# Substitutions in an antibody Fv against a Thiotrichales PH domain-containing protein

The target is a PH domain-containing protein from Thiotrichales, possibly a single domain of a longer chain.

Target sequence: MTFKFMSEVFYFHFNVHGQRFEVQMERESLLENWFLTVKNTDSKETLASFMGQKTLVPDRQTAETILRQYVKE

The binder is an antibody Fv, numbered sequentially along each chain.

Starting design: VH: QVQLVQSGAEVKKPGSSVKVSCKASGGFSDDFDISWVRQAPGQGLEWMGGIIPIFGLFNYAQKFQGRVTITADESTSTAYMELSSLRSEDTAVYYCARLIVVGNFEKAMDVWGQGTMVTVSS VL: QSVLTQPPSVSGAPGQRVTISCTGGNSNSGGGPTFHWYQQLPGAAPKLLIYGNNKRASGVPDRFSGSQSGTSASLAITGLQADDEADYYCQSRQRSVNEEFFGGGTQLTVL

Predicted complex (target, then binder):
């Protein structure tokens, strides 16, 4: 039996001041760093991207906090 | 109010690595990003990459991908830049700088460290 | 490899007005690129001068101003003083590759 690595992709959607955003977090396996993108879903423009440490938790609260670094109240 | 204090000058041999530190006097916060920028003697500024310490998010300039590692230690409010496989062309002053948000998805470098001279010679 | 072009040098006499151009920024979906300007005095670290195209950093006198049009930016310095003799860099982010780019720098000489 060969060991298999499971890829992970998470999508989080937000509406901030009438603009729609998507935060995507993806990695090839649990052993890999994350690749994150922030998009405006109306324009389809990728606004930012990052690598993220493999210990980063892929949940909505984390994604929103990251988005709020760029979209201020 | 924030100061960035960098480690001292280094002399390195080709093929070795250097690790430069950058301590933030005000600690890390949700809005606190660190970039690394270098300047070879008589040359312009060149962005290397950056980190958002509290999230462990980082990004590297394509030119340095595979040679640069940028990390942070939240407990000491210190960021690090490590450059491997050093060549004479890597002789430069290395700066850390704080990024602040100045618009949606726009950031500027509002506080700079004093710079760290790294000399790569035989 | 810089995508931002600045003249290598400019000069002016005390009291005159000079401008420094920066060309080659990338348009974004929401409009033209955003530029920042840094001053580097001899032997010093760079210092933020202008951000968000036209906003002055704290402590920067109003004789320094910035503007943006299309994919280009301009830094203007009026009432030129000897202490303005420095290198000036524009900077902009290219979203498509998620990188920060500096212009090649402009050496300002006050004659």
């Amino acid at each position: 039996m060969t060991f298999k690595f499971m890829s992970e992709v998470f999508y989080f959607h937000f509406n901030v001041h009438g603009q729609r955003f998507e935060v995507q977090m993806e990695r090839e396996s649990l052993l890999e760093n994350w690749f994150l993108t922030v998009k405006n879903t109306d324009s389809k423009e990728t606004l930012a991207s990052f690598m993220g440490q493999k210990t980063l938790v892929p949940d909505r609260q984390t994604a929103e906090t990251i988005l709020r670094q760029y979209v201020k109240e | 109010q924030v100061q960035l204090v960098q480690s001292g000058a280094e002399v390195k041999k080709p093929g070795s690595s250097v690790k430069v530190s950058c301590k933030a006097s005000g600690g890390f916060s949700d809005d606190f990003d660190i970039s690394w920028v270098r300047q070879a003697p008589g040359q312009g500024l060149e962005w290397m990459g950056g980190i958002i310490p509290i999230f462990g998010l980082f990004n590297y300039a394509q030119k340095f991908q595979g040679r640069v590692t940028i990390t942070a230690d939240e407990s000491t409010s210190t960021a690090y830049m490590e450059l491997s496989s050093l060549r004479s062309e890597d002789t430069a002053v290395y700066y850390c700088a704080r990024l602040i948000v100045v618009g949606n998805f726009e950031k500027a470098m509002d506080v700079w460290g004093q710079g760290t001279m790294v000399t790569v010679s035989s | 490899q810089s995508v931002l072009t600045q003249p290598p040098s400019v000069s002016g006499a005390p009291g005159q007005r000079v401008t420094i151009s920066c060309t080659g920024g990338n348009s974004n979906s929401g409009g033209g690129p955003t530029f920042h300007w840094y001053q580097q005095l001899p032997g010093a670290a760079p210092k933020l001068l202008i951000y968000g195209n036209n906003k002055r950093a704290s402590g920067v006198p109003d004789r320094f101003s910035g503007s943006q049009s299309g994919t280009s930016a301009s830094l203007a310095i009026t009432g030129l003083q000897a202490d303005d003799e420095a290198d000036y860099y524009c900077q902009s982010r290219q979203r498509s590759v998620n990188e920060e780019f500096f212009g090649g720098g402009t050496q300002l000489t006050v004659l």

The site spans a target strand from E45 to G52, neighboring strand residues F21 and L36, a helical stretch from T65 to Y70, and loop residues including Q53, V71 and K72. All structures and binding outcomes here come from computational prediction, not measurement. Each variant is built on and compared with the baseline, the best design so far.

## Heavy-chain L57M

The model suggests that heavy-chain L57M lowers affinity for the target. In CDR-H2, leucine rests against target L36, F50 and I66, while methionine reaches only F50 and I66. A flexible, unbranched side chain may fit this hydrophobic patch less snugly. Leucine stays.

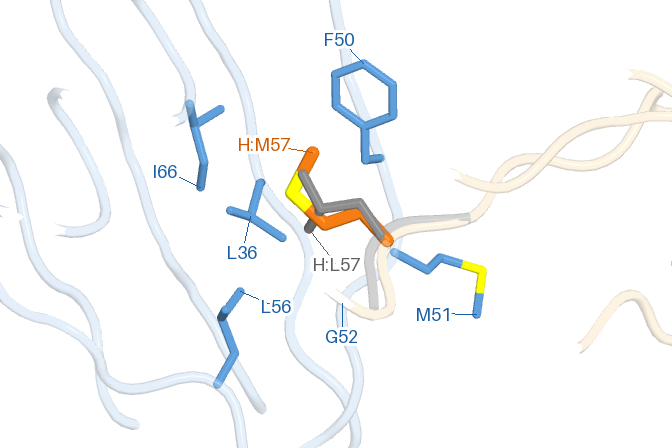
Heavy-chain L57M beside target L36, F50 and I66, with the old side chain in gray, the new one in orange and target residues in blue. Dashes in these pictures mark polar contacts in a single prediction; the text follows the consensus of the predictions, so the two can differ.

## Heavy-chain G103A

The predicted effect of heavy-chain G103A is neutral for binding. Glycine and alanine both only graze target Y70 from CDR-H3, so the added methyl group seems to find little to engage. The baseline is unchanged.

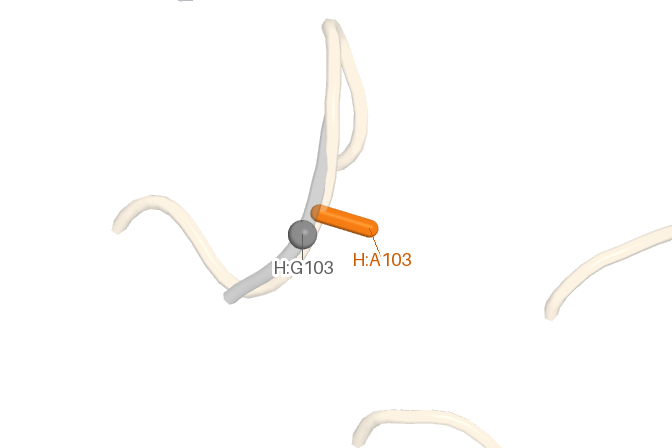
Heavy-chain G103A, with no target residue near enough to be drawn.

## Heavy-chain F58W and I100V

According to the structural model, heavy-chain F58W with I100V increases binding. Tryptophan in CDR-H2 keeps phenylalanine's backbone hydrogen bond to target M51 and its packing against M51 and G52, and extends to N33 and Q53. Position 100 in CDR-H3 makes no persistent target contact either way. The broader ring is the likelier cause, though the pair is not separated. Both substitutions enter the baseline.

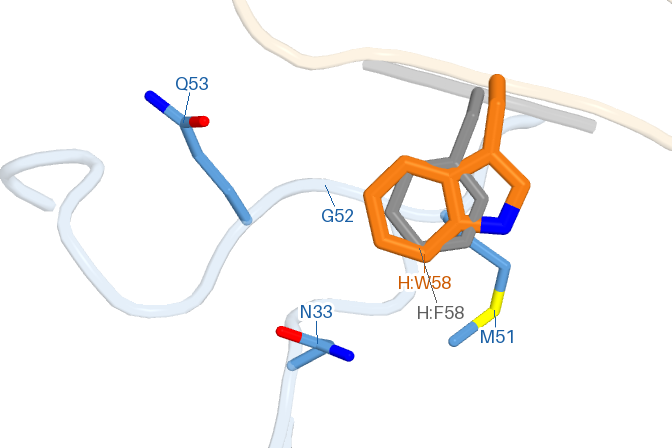
Heavy-chain F58W with target N33, M51, G52 and Q53.

## Heavy-chain V101L

Set against the baseline, the heavy-chain V101L variant shows superior predicted binding. Valine in this CDR-H3 position now lies against target Y70, whereas leucine spans Y70 and K72. Heavy-chain I52 also gains contact with target Q69. The extra reach plausibly lets leucine cover both the aromatic ring and the lysine's hydrocarbon stem. V101L is carried forward.

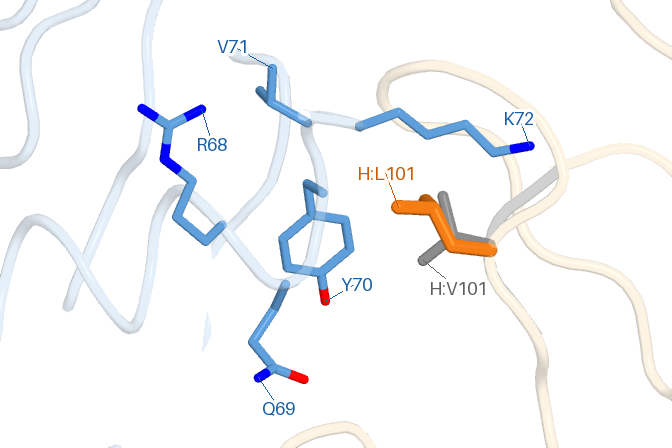
Heavy-chain V101L with target residues R68 through K72.

## Heavy-chain W58F and L101P

The model suggests that heavy-chain W58F with L101P leaves affinity far lower. Phenylalanine gives up target N33 and Q53. Proline only brushes Q69 and K72, where leucine sits against Y70 and K72. Heavy-chain N104 also loses target V71 and its hydrogen bond to the K72 backbone. Proline's rigid ring may distort CDR-H3, but either substitution could contribute, and neither is kept.

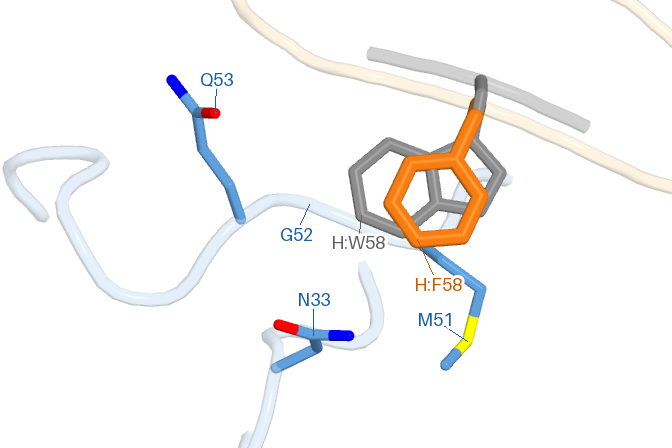
Heavy-chain W58F with target N33, M51, G52 and Q53.

## Heavy-chain F55I and L57Y

For heavy-chain F55I with L57Y, the computed effect is unfavorable for binding. Isoleucine keeps phenylalanine's contacts with target T65 and Q69. Tyrosine keeps F50 and I66 and adds L36 and L56, while heavy-chain N104 loses its bond to the target K72 backbone. The added contacts do not explain the decline, although a bulky ring with a polar hydroxyl may suit this patch poorly. The baseline stands.

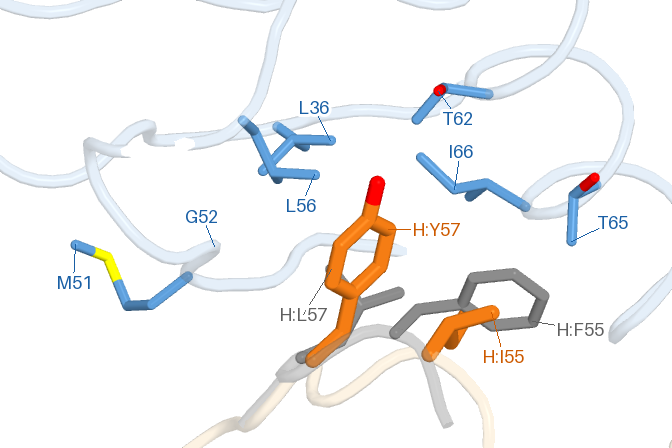
Heavy-chain F55I and L57Y with target residues including L36, L56, T65 and I66.

## Heavy-chain I52D and L101I

In the structural model, heavy-chain I52D with L101I sharply decreases binding. Aspartate trades CDR-H2 packing against target Q69 for a hydrogen bond, and heavy-chain D30 loses its own backbone bond to Q69. Isoleucine at 101 contacts Q69 and K72 instead of Y70 and K72. Partly burying a charge may cost more than the new bond returns, but the two effects cannot be separated. Both substitutions are dropped.

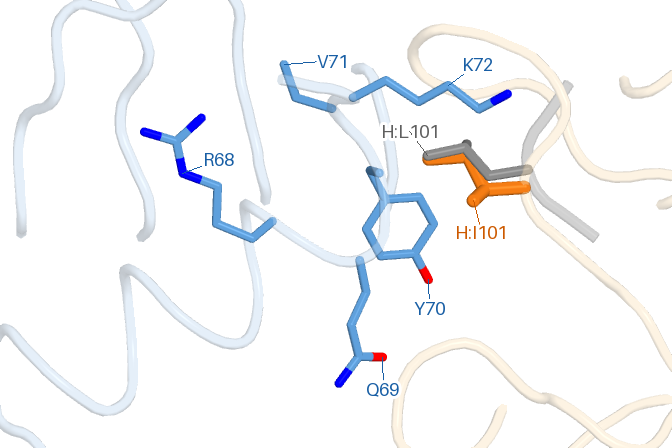
Heavy-chain L101I with target residues R68 through K72.

## Light-chain V97T and E100H

The variant with light-chain V97T and E100H is predicted to bind better than the baseline. Neither original CDR-L3 residue holds a lasting target contact. Threonine only skims target S49, and histidine stays clear.

Elsewhere, heavy-chain I52 gains target F50, heavy-chain K107 hydrogen-bonds to Q69, and light-chain R95 adds packing against E45. Heavy-chain N104 loses V71 and K72, and heavy-chain F105 loses V38. Direct contacts do not account for the gain, which may reflect altered loop shape or charge. Both substitutions join the baseline.

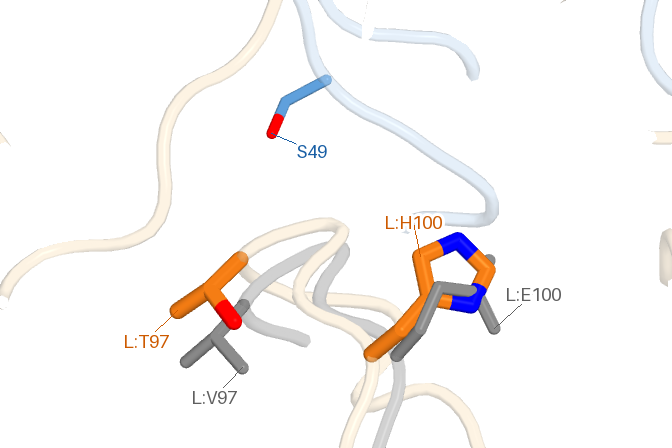
Light-chain V97T and E100H with target S49.

## Light-chain R93A

The model suggests that light-chain R93A weakens affinity. Arginine in CDR-L3 hydrogen-bonds to the target L47 backbone and lies against Y70, linking strand and helix. Alanine does neither. Heavy-chain N59 picks up target S49 and F50, apparently without making up the loss. Arginine is retained.

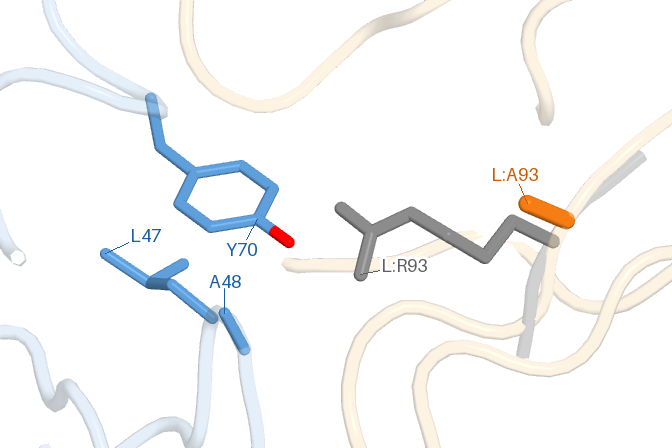
Light-chain R93A with target L47, A48 and Y70.

## Light-chain R93L

The predicted effect of light-chain R93L is unfavorable for binding. Leucine, like alanine, loses both target L47 and Y70. Hydrophobic bulk thus appears unable to replace arginine's length and hydrogen-bonding tip. The baseline is unchanged.

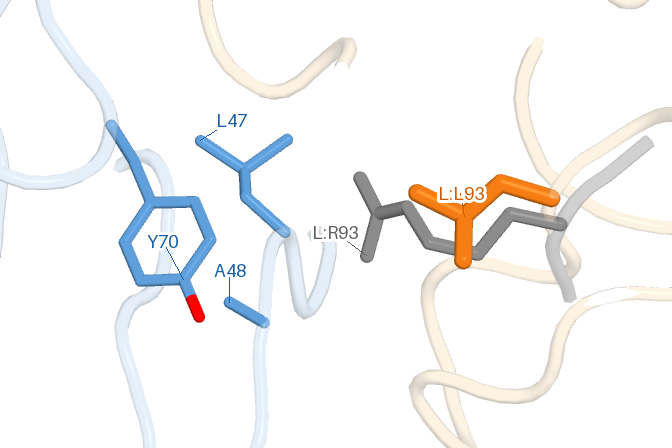
Light-chain R93L with target L47, A48 and Y70.

## Light-chain S29H

According to the structural model, light-chain S29H leaves binding essentially unaffected. Serine in CDR-L1 hydrogen-bonds to target E45 through both backbone and side chain. Histidine still touches E45 but bonds to the S43 backbone and packs against that residue, apparently an even exchange. Serine stays.

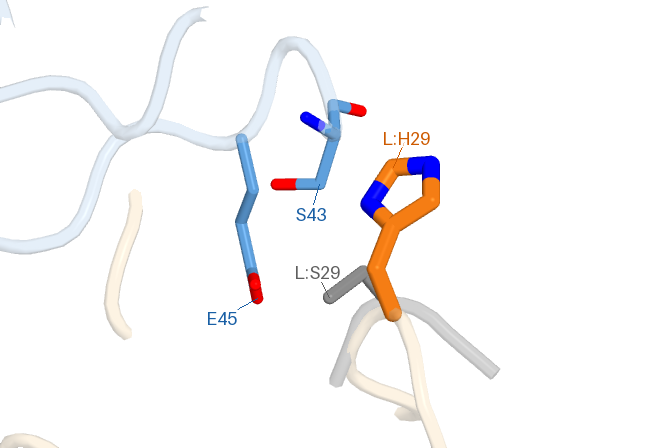
Light-chain S29H with target S43 and E45.

## Light-chain S27Y and R95N

Compared with the baseline, light-chain S27Y with R95N gives indistinguishable predicted binding. Position 27 in CDR-L1 has no stable target contact with either residue. In CDR-L3, asparagine replaces arginine's salt bridge to target E45 with a hydrogen bond and keeps the L47 contact, suggesting that a neutral polar partner can suffice. Heavy-chain contacts shift in both directions. The pair is not adopted.

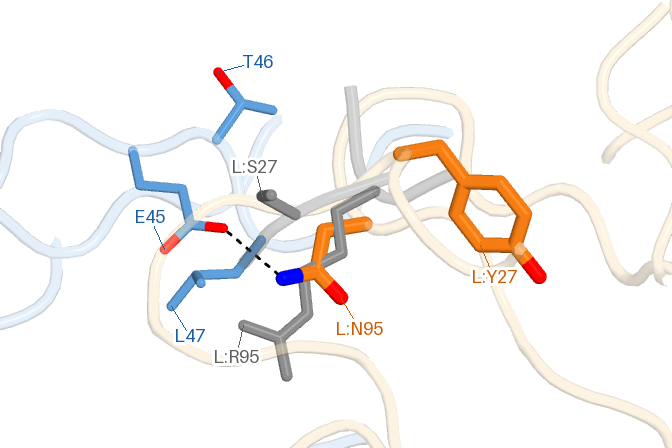
Light-chain S27Y and R95N with target E45, T46 and L47.

## Heavy-chain F55W and light-chain N98T

The model suggests that heavy-chain F55W with light-chain N98T leaves affinity about where it was. Tryptophan, like phenylalanine, rests on target T65. Threonine in CDR-L3 loses packing against S49 but keeps A48 and the hydrogen bond to the S49 backbone, which may be the more important interaction. Neither is carried forward.

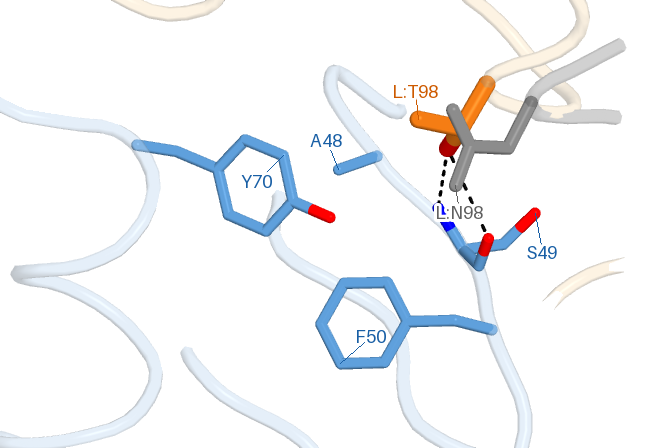
Light-chain N98T with target A48, S49, F50 and Y70.

## Heavy-chain G56Y

For heavy-chain G56Y, the computed effect is neutral for binding. Glycine in CDR-H2 forms a backbone-to-backbone hydrogen bond with target Q53. Tyrosine packs against Q53 instead, and heavy-chain F55 gains target L56 and T62. The new packing may simply offset the lost bond. Glycine remains.

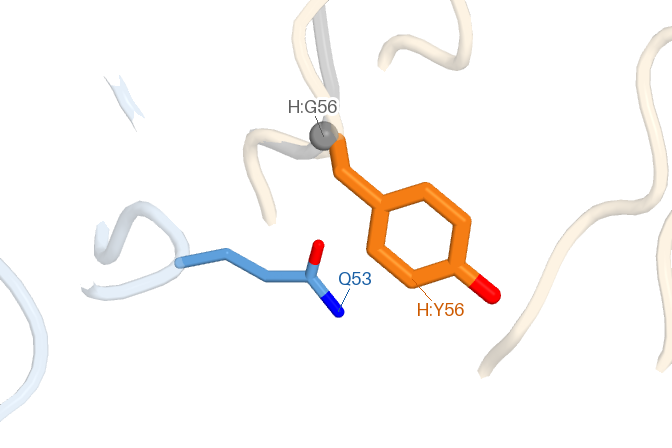
Heavy-chain G56Y with target Q53.

## Heavy-chain F55L and L101V

In the structural model, heavy-chain F55L with L101V leaves binding about the same. Leucine at 55 keeps target T65 and adds Q69, while valine at 101 keeps K72 and loses Y70. Given the earlier gain from V101L, the substitutions may cancel, or leucine's advantage may depend on its surroundings. The baseline stands.

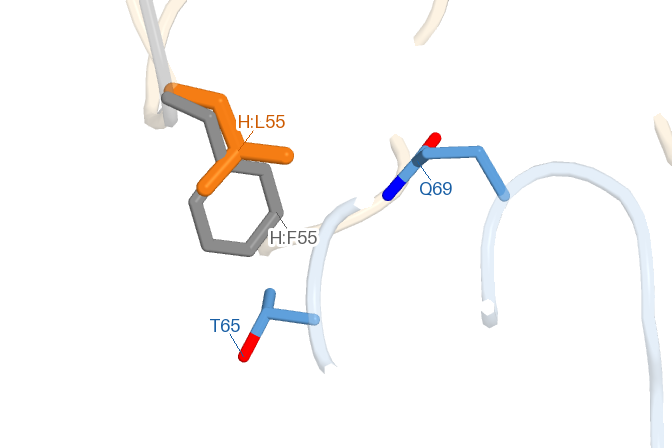
Heavy-chain F55L with target T65 and Q69.

## Heavy-chain L57I

The heavy-chain L57I variant matches the baseline in predicted binding. Isoleucine keeps target L36 and F50 and exchanges I66 for G52. Alongside the methionine and tyrosine variants, this suggests a preference for a compact, branched aliphatic side chain. Leucine is kept.

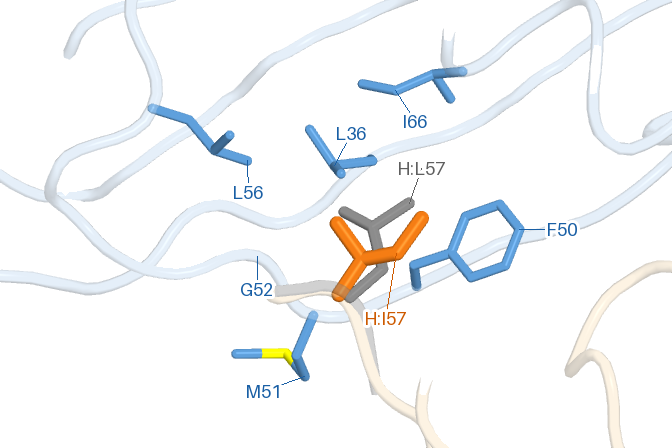
Heavy-chain L57I with target residues including L36, F50, G52 and I66.

## The resulting design

The best design carries heavy-chain F58W, I100V and V101L with light-chain V97T and E100H. It is predicted to bind far better than the starting design, and its interface is modelled with confidence.

Final design: VH: QVQLVQSGAEVKKPGSSVKVSCKASGGFSDDFDISWVRQAPGQGLEWMGGIIPIFGLWNYAQKFQGRVTITADESTSTAYMELSSLRSEDTAVYYCARLVLVGNFEKAMDVWGQGTMVTVSS VL: QSVLTQPPSVSGAPGQRVTISCTGGNSNSGGGPTFHWYQQLPGAAPKLLIYGNNKRASGVPDRFSGSQSGTSASLAITGLQADDEADYYCQSRQRSTNEHFFGGGTQLTVL

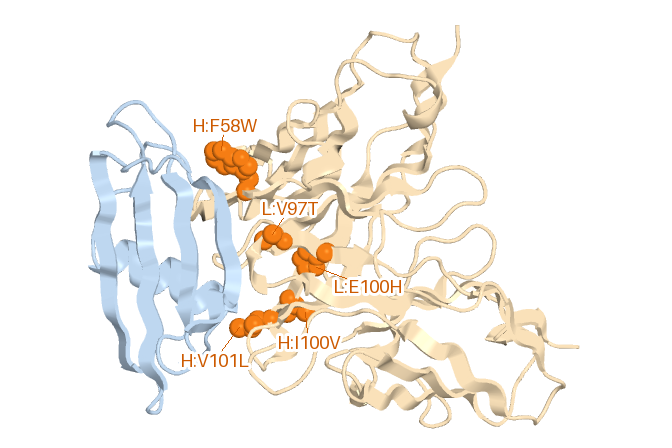
The final complex, with the target in pale blue, the binder in pale orange and side chains that differ from the start as orange spheres.

## What the target wants from a binder

In CDR-H2, the predictions favor leucine or isoleucine at heavy-chain 57, against target L36 and F50. They also favor tryptophan at heavy-chain 58, covering N33 and M51 through Q53, although it only enters as part of a pair. Heavy-chain I52 supplies hydrophobic contact with F50 and Q69.

In CDR-H3, they favor leucine at heavy-chain 101, across target Y70 and K72. Heavy-chain F105 lies against F21, L47 and V71, and heavy-chain K107 against Q69 and Y70, but neither is varied.

On the light chain, the predictions favor arginine at 93, joining the target L47 backbone to Y70. Light-chain 29, 95 and 98 tolerate other polar residues that still hydrogen-bond along the edge from target S43 to S49. Light-chain T97 and H100 help as a pair despite little direct contact.

The predictions argue against methionine at heavy-chain 57 and alanine or leucine at light-chain 93. Heavy-chain I52D, L57Y and L101P also look best avoided, though each appears only alongside another substitution. Added bulk at heavy-chain 55, 56 or 103 brings no predicted gain.